Changing a minibinder against a mite LAMTOR5

The starting design is an 89-residue minibinder, modelled against late endosomal/lysosomal adaptor and MAPK and MTOR activator 5 from Psoroptidia. Every structure and outcome here is computed, not measured.

Target: MERKIAKICKETLSSSESKLGIIVTDMNGLCLATDGCGDKNLAPTLLKIIQSANKLDENKKESMAIRIDCQDHYINVKQHNNVIVAVYDRY

Starting binder: MDDDDDRDDLRDYLDVVVRDPPPAVDLTELEPYAEPLFRRAAERFGDIDSIHIRIRDGGRIIVLRLRDPDGNEAEVEFRVSELREALDQ

Structure prediction before any mutation:
């Protein structure tokens, strides 16, 4: 699983002009893969943020989508199945 | 970047960002406020499908743009000082 995830992350960043980084984290806060400017030390923090949003409606099938605007980039965070995916994009 | 201007400025930025990302929004500073922030948004807006977070005024104001499943949007602002006071109680 981790090898396939890491390959997908690397290919995603290599094929995109706007993507700066990616972090994939499991539901325990363990970073499964990171590439580009994704900081693996942020995995537990990203998990807590998306979990806090998902608590607002525990009956939903799909995770809430969160975008965080930063100074020179933005981060899109969403749970996909049993992982949290955060993608750093250039404006 | 490949968007437009270019080039050396953006490449230099990417070099820095890849190795040591800039702390324009420190996610660890946002994390303590996430639950009260989202709960207060839900009290005002009900069923929420996505949340767009912006930080303004040097980190003192958090702006949320909320969207429900039907595509209706609303925008609310929170002062960090008010959220911090709520956590201290």
């Amino acid at each position: 699983m981790e090898r396939k995830i890491a390959k997908i992350c690397k290919e995603t960043l290599s094929s995109s002009e706007s993507k700066l980084g990616i972090i994939v984290t499991d539901m325990n806060g363990l970073c499964l893969a990171t590439d580009g400017c994704g900081d693996k030390n942020l995995a537990p923090t990203l998990l807590k943020i998306i979990q806090s949003a998902n608590k607002l409606d525990e009956n939903k099938k799909e995770s809430m989508a969160i975008r965080i605007d930063c100074q020179d980039h933005y981060i899109n965070v969403k749970q996909h199945n049993n992982v949290i995916v955060a993608v750093y994009d250039r404006y | 970047m490949d968007d437009d201007d270019d080039r050396d400025d953006l490449r230099d930025y990417l070099d820095v960002v890849v190795r040591d990302p800039p702390p324009a929004v420190d996610l660890t500073e946002l994390e303590p406020y996430a639950e009260p922030l989202f709960r207060r948004a839900a009290e005002r807006f009900g069923d929420i499908d996505s949340i767009h977070i912006r930080i303004r005024d040097g980190g003192r104001i958090i702006v949320l743009r909320l969207r429900d499943p039907d595509g209706n949007e609303a925008e609310v602002e929170f002062r960090v000082s008010e959220l911090r006071e709520a956590l201290d109680q």

The binder's first strand, around Ile51 to Ile53, pairs through backbone hydrogen bonds with the target strand spanning Ala65 to Asp69. Its second helix lays Leu27, Glu31 and Phe38 along the target helix running from Leu42 to Leu56. Each mutant is made from, and compared with, the best design so far.

Q: What happens with glutamate in place of loop residue Pro22 and alanine in place of strand residues Ser50 and His52?

A: Predicted binding is stronger, and all three changes are kept. The binder shifts position. Ala52 still touches the target's Arg67 but loses histidine's hydrogen bond to Asp69, while Ala50 and Glu22 only graze the target. These thinner contacts do not explain the gain.

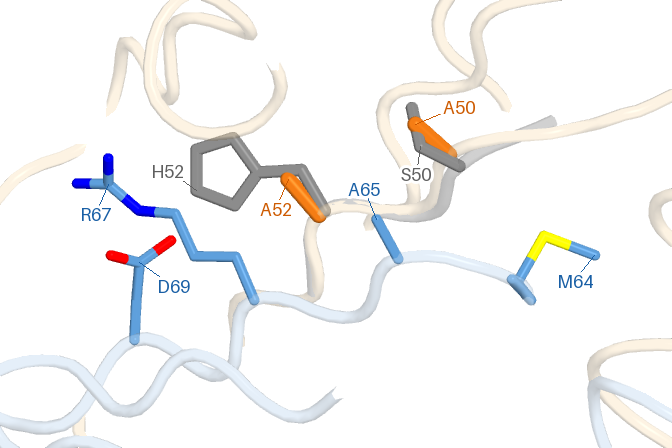
Alanine in place of Ser50 and His52 near target Met64, Ala65, Arg67 and Asp69, with old side chains gray, new ones orange and target residues blue. These views use one predicted model apiece and draw its polar contacts as dashes; only those that persist from model to model count as bonds in the text.

Q: What about alanine in place of Leu27 and methionine in place of Ala42, both in the second helix?

A: The pair is predicted to be harmful. Leu27 sat against the target's Leu42, Leu46 and Ile68, and Ala42 against Leu56; the mutant cannot be placed reliably. Alanine may leave a hydrophobic patch uncovered, or methionine may crowd Leu56.

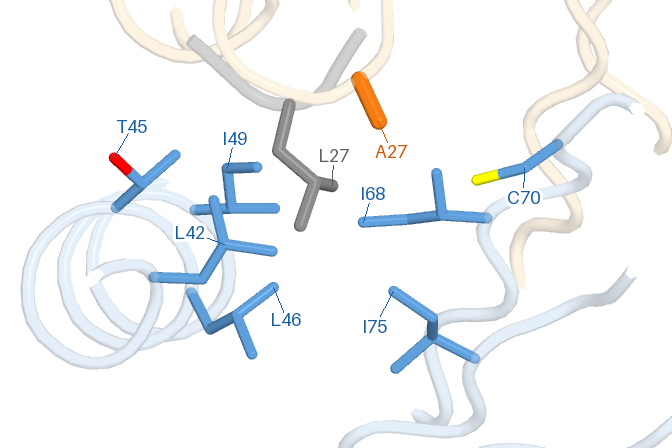
Alanine in place of Leu27, with target Leu42, Leu46 and Ile68.

Q: How does the design fare with proline in place of Met1 and leucine in place of Ile51?

A: It is inferior by the score, and its position is uncertain. Met1 had no lasting contact, whereas Ile51 lay against the target's Met64 and Ile66 within the paired strand. Leucine's lower strand propensity is a plausible cause, though not isolated.

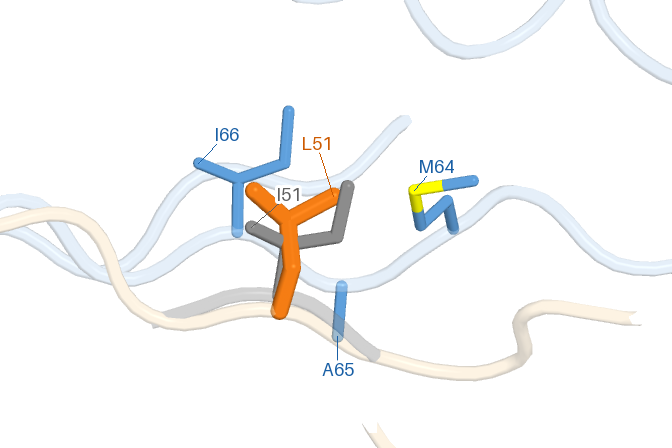
Leucine in place of Ile51, with target Met64, Ala65 and Ile66.

Q: What follows from tyrosine in place of Leu27 and leucine in place of loop residue Ile48?

A: Predicted binding is far weaker, with no dependable arrangement of the complex. Tyrosine may fit Leu27's hydrophobic site poorly, but Ile48 also made contacts, touching the target's Met64 and hydrogen bonding through its backbone to Lys60.

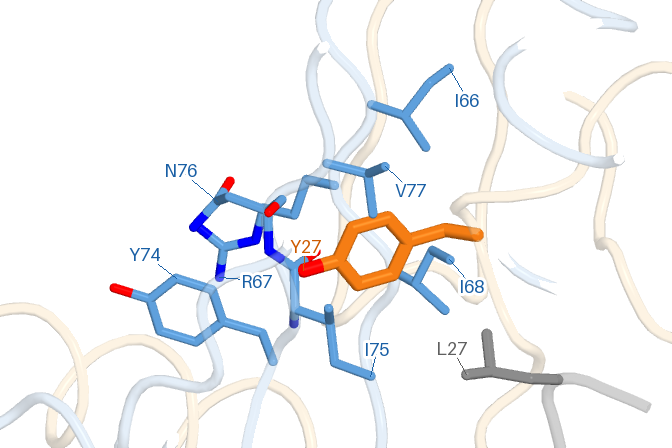
Tyrosine in place of Leu27, laid onto the earlier design's pose, near target Ile66, Ile68 and Ile75.

Q: And glutamate in place of loop residue Asp47, with glutamine in place of Ala52?

A: This is predicted to be helpful, and both changes stay. Glu47 keeps the salt bridge to the target's Lys60 and now packs against it, though like-charged Asp57 remains close. Gln52 reaches beyond Arg67 to restore a hydrogen bond with Asp69. Either longer side chain could be responsible.

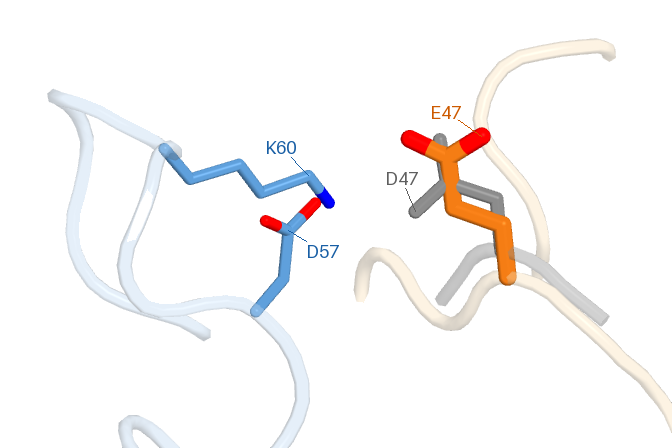
Glutamate in place of Asp47, with target Asp57 and Lys60.

Q: What is the effect of arginine in place of Ala50 and phenylalanine in place of Ile53?

A: It is computed to be highly unfavorable, and the binder's placement becomes unreliable. Ala50 only brushed the target, while Ile53 packed against its Ile66 and Ile68 and paired with the backbone of Arg67 and Asp69. Extra bulk at either position might disturb strand pairing.

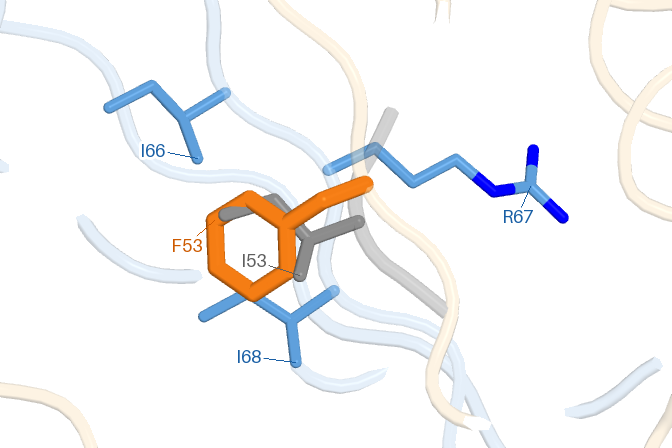
Phenylalanine in place of Ile53, with target Ile66, Arg67 and Ile68.

Q: What about tyrosine in place of Thr28, glutamine in place of Glu31 and valine in place of Ala50?

A: The mutant is far inferior by the score and has no trustworthy pose. In the second helix, Thr28 skimmed the target's Leu42 and Thr45, and Glu31 lay on Thr45, Lys48 and Ile49. A tyrosine ring could crowd the helices, but the three effects cannot be separated.

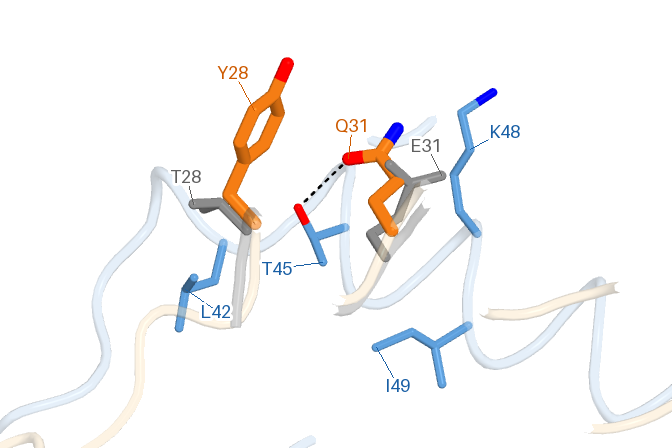
Tyrosine in place of Thr28 and glutamine in place of Glu31, with target Leu42, Thr45, Lys48 and Ile49.

Q: How does arginine in place of Val18, in the first helix, fare alongside lysine in place of loop residue Asp20?

A: Together they are predicted to be beneficial, and are carried forward. Neither position steadily touches the target, before or after, so direct contacts offer no explanation. Added positive charge might help this acidic binder hold its shape.

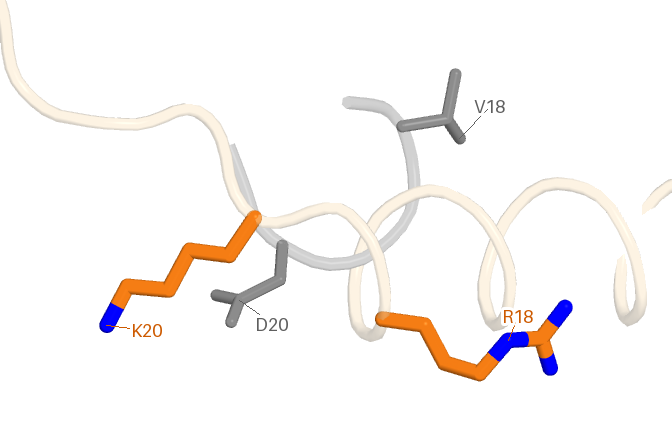
Arginine in place of Val18 and lysine in place of Asp20, with the old binder laid onto the new pose and no target residue close enough to draw.

Q: What comes of aspartate in place of Ile48 and tyrosine in place of Ile51?

A: The changes are predicted to be strongly deleterious, leaving no credible pose. Both isoleucines covered the target's Met64, and Ile51 also met Ile66. A charge and a large polar ring probably suit this oily surface poorly.

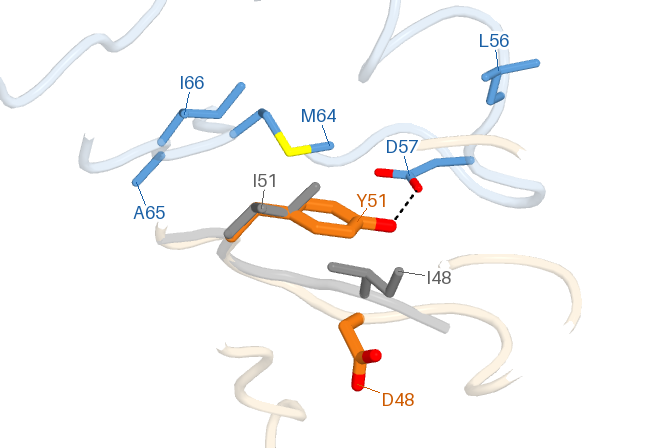
Aspartate in place of Ile48 and tyrosine in place of Ile51, near target Leu56, Asp57, Met64 and Ile66.

Q: Suppose there is asparagine in place of Ala34, valine in place of Ile51 and glutamate in place of Gln52?

A: Predicted binding is much weaker, and the model cannot settle the binder's position. Asparagine brings polarity to a helix position that touched the target's Ile49, valine offers Met64 and Ile66 less surface, and glutamate puts an acid where glutamine bonded to Asp69. Any could contribute.

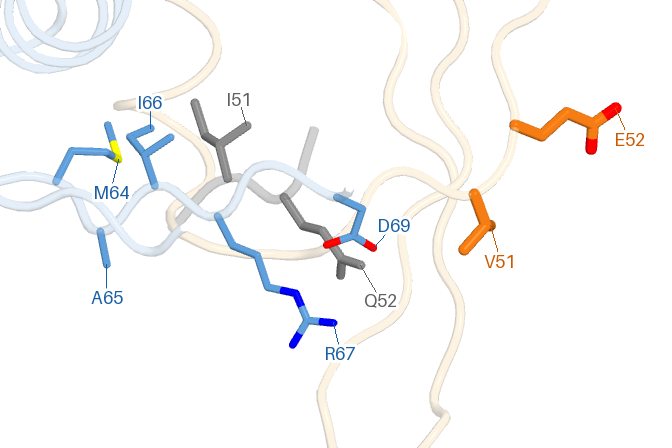
Valine in place of Ile51 and glutamate in place of Gln52, laid onto the earlier design's pose, with target Met64, Ile66, Arg67 and Asp69.

Q: What does threonine in place of Gln52 do alone?

A: It is predicted to be neutral, so glutamine stays. Threonine retains contact with the target's Arg67 but loses the hydrogen bond to Asp69. That bond seems dispensable, or threonine's liking for strands compensates.

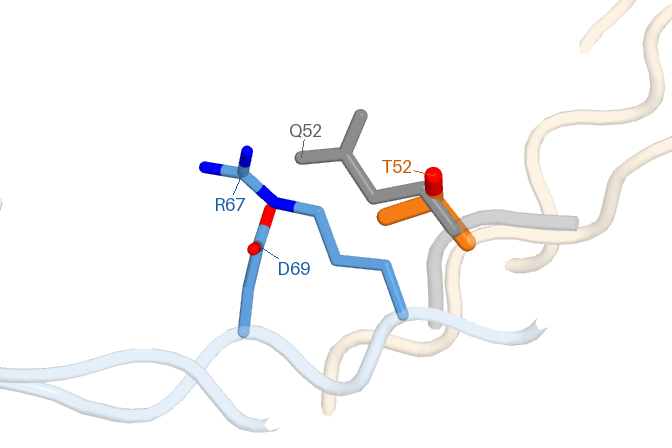
Threonine in place of Gln52, with target Arg67 and Asp69.

Q: What about valine in place of Met1 and aspartate in place of Glu35, in the second helix?

A: This is computed to be unfavorable. Position 1 still has no steady contact. Where Glu35 grazed the target's Ser52, Asp35 hydrogen bonds to it and forms a salt bridge with Lys55. The new contacts do not explain the loss; aspartate's poor helix propensity might.

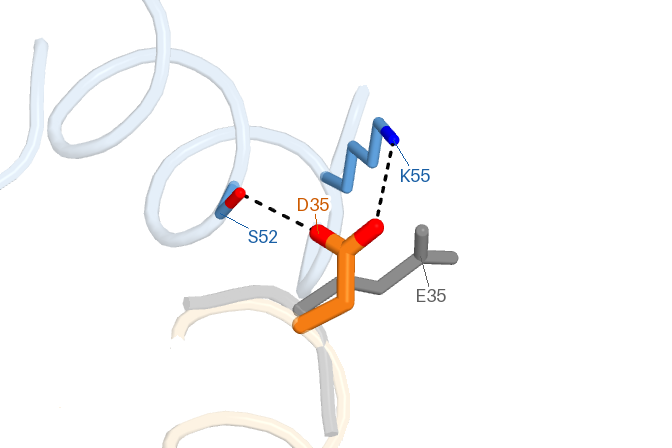
Aspartate in place of Glu35, with target Ser52 and Lys55.

Q: How does leucine in place of Ile51 combine with glutamate in place of Gln52?

A: The combination is predicted to be very harmful. Leu51 keeps isoleucine's contacts, but Glu52 trades the hydrogen bond with the target's Asp69 for likely repulsion. The binder's Leu30 and Ala34 also leave Ile49. Both changes appeared in earlier inferior mutants, so neither can be singled out.

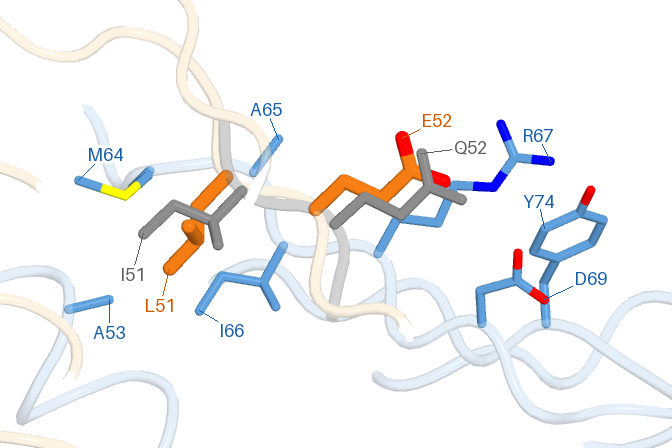
Leucine in place of Ile51 and glutamate in place of Gln52, with target Met64, Ile66, Arg67 and Asp69.

Q: What happens with just alanine in place of Glu31?

A: The mutant is superior by the score and becomes the best design so far. Glu31 touched only the target's Lys48; Ala31 meets Thr45, Lys48 and Ile49. The binder's Leu27 gains Thr45 and Ile49 and its Thr28 hydrogen bonds to Thr45, although Leu30 and Ala34 lose Ile49. A small, helix-favoring residue probably lets this end of the helix sit closer.

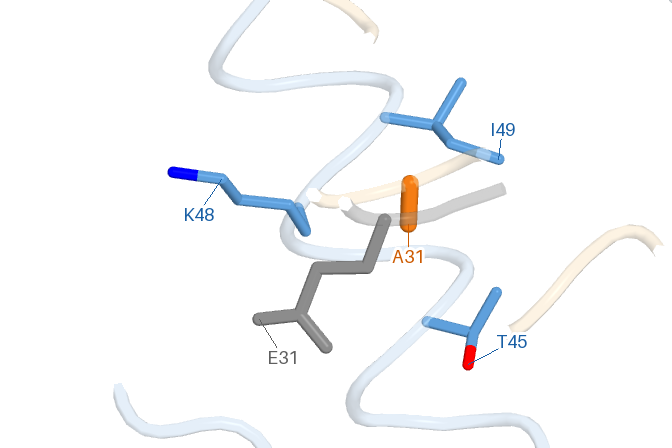
Alanine in place of Glu31, with target Thr45, Lys48 and Ile49.

Q: And phenylalanine in place of Ile51?

A: Predicted binding is weaker. The ring keeps the target's Met64 and Ile66 and adds Ala53 and Leu56. However, the binder's Leu27 loses Thr45 and Ile49, and Thr28 loses its hydrogen bond, suggesting that the bulk displaces the second helix.

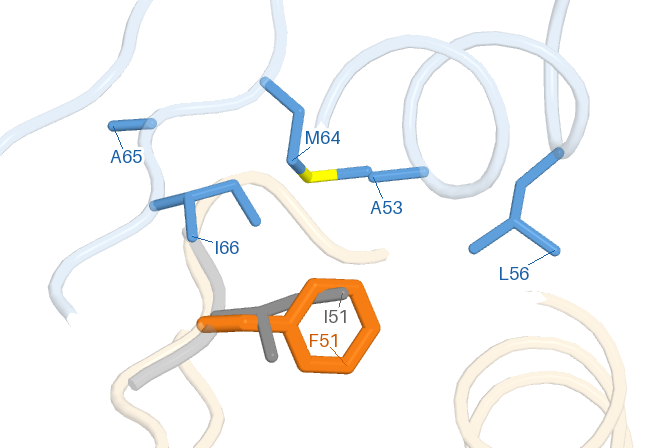
Phenylalanine in place of Ile51, with target Ala53, Leu56, Met64 and Ile66.

Q: What does leucine in place of Ile53 do?

A: It is predicted to be harmless but no improvement, so isoleucine stays. Packing against the target's Ile68 disappears while the backbone bonds to Arg67 and Asp69 persist, suggesting that pairing matters more here.

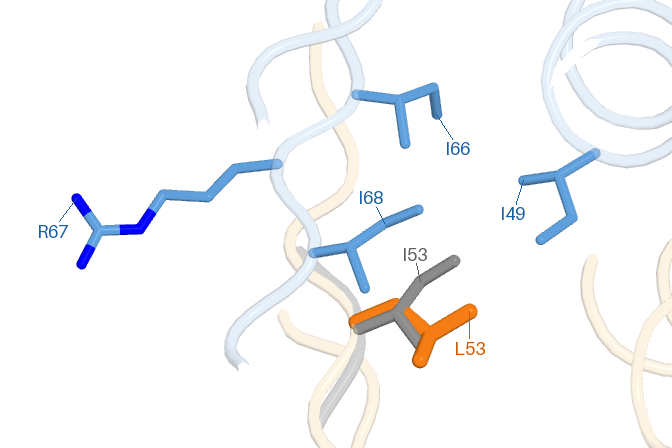
Leucine in place of Ile53, with target Ile66, Arg67 and Ile68.

The best design overall carries Arg18, Lys20, Glu22, Ala31, Glu47, Ala50 and Gln52. It is far superior to the start by the score, and its interface is predicted with confidence.

Final binder: MDDDDDRDDLRDYLDVVRRKPEPAVDLTELAPYAEPLFRRAAERFGEIDAIQIRIRDGGRIIVLRLRDPDGNEAEVEFRVSELREALDQ

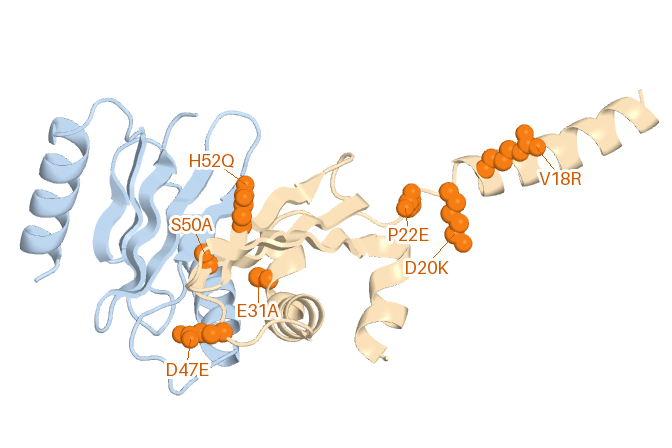
The final complex, with the target pale blue, the binder pale orange and side chains that differ from the start as orange spheres.

Against this target, the predictions favor a strand paired with its Ala65 to Asp69, beside a closely fitting helix. On the binder's strand, they favor isoleucine at 51, over the target's Met64 and Ile66; uncharged glutamine or threonine at 52; and isoleucine or leucine at 53. In the preceding loop, Glu47 meets the target's Lys60 and Ile48 covers Met64. On the helix, they favor leucine at 27 and a small alanine at 31, with Phe38, never varied, covering the target's Ile49 to Leu56.

The predictions disfavor phenylalanine at binder position 51. Less certainly, since these changes came with others, they argue against an acid facing the target's Asp69, rings at binder positions 27, 28 and 53, and polar residues at 34 and 48. Extra contacts alone do not make predicted binding stronger.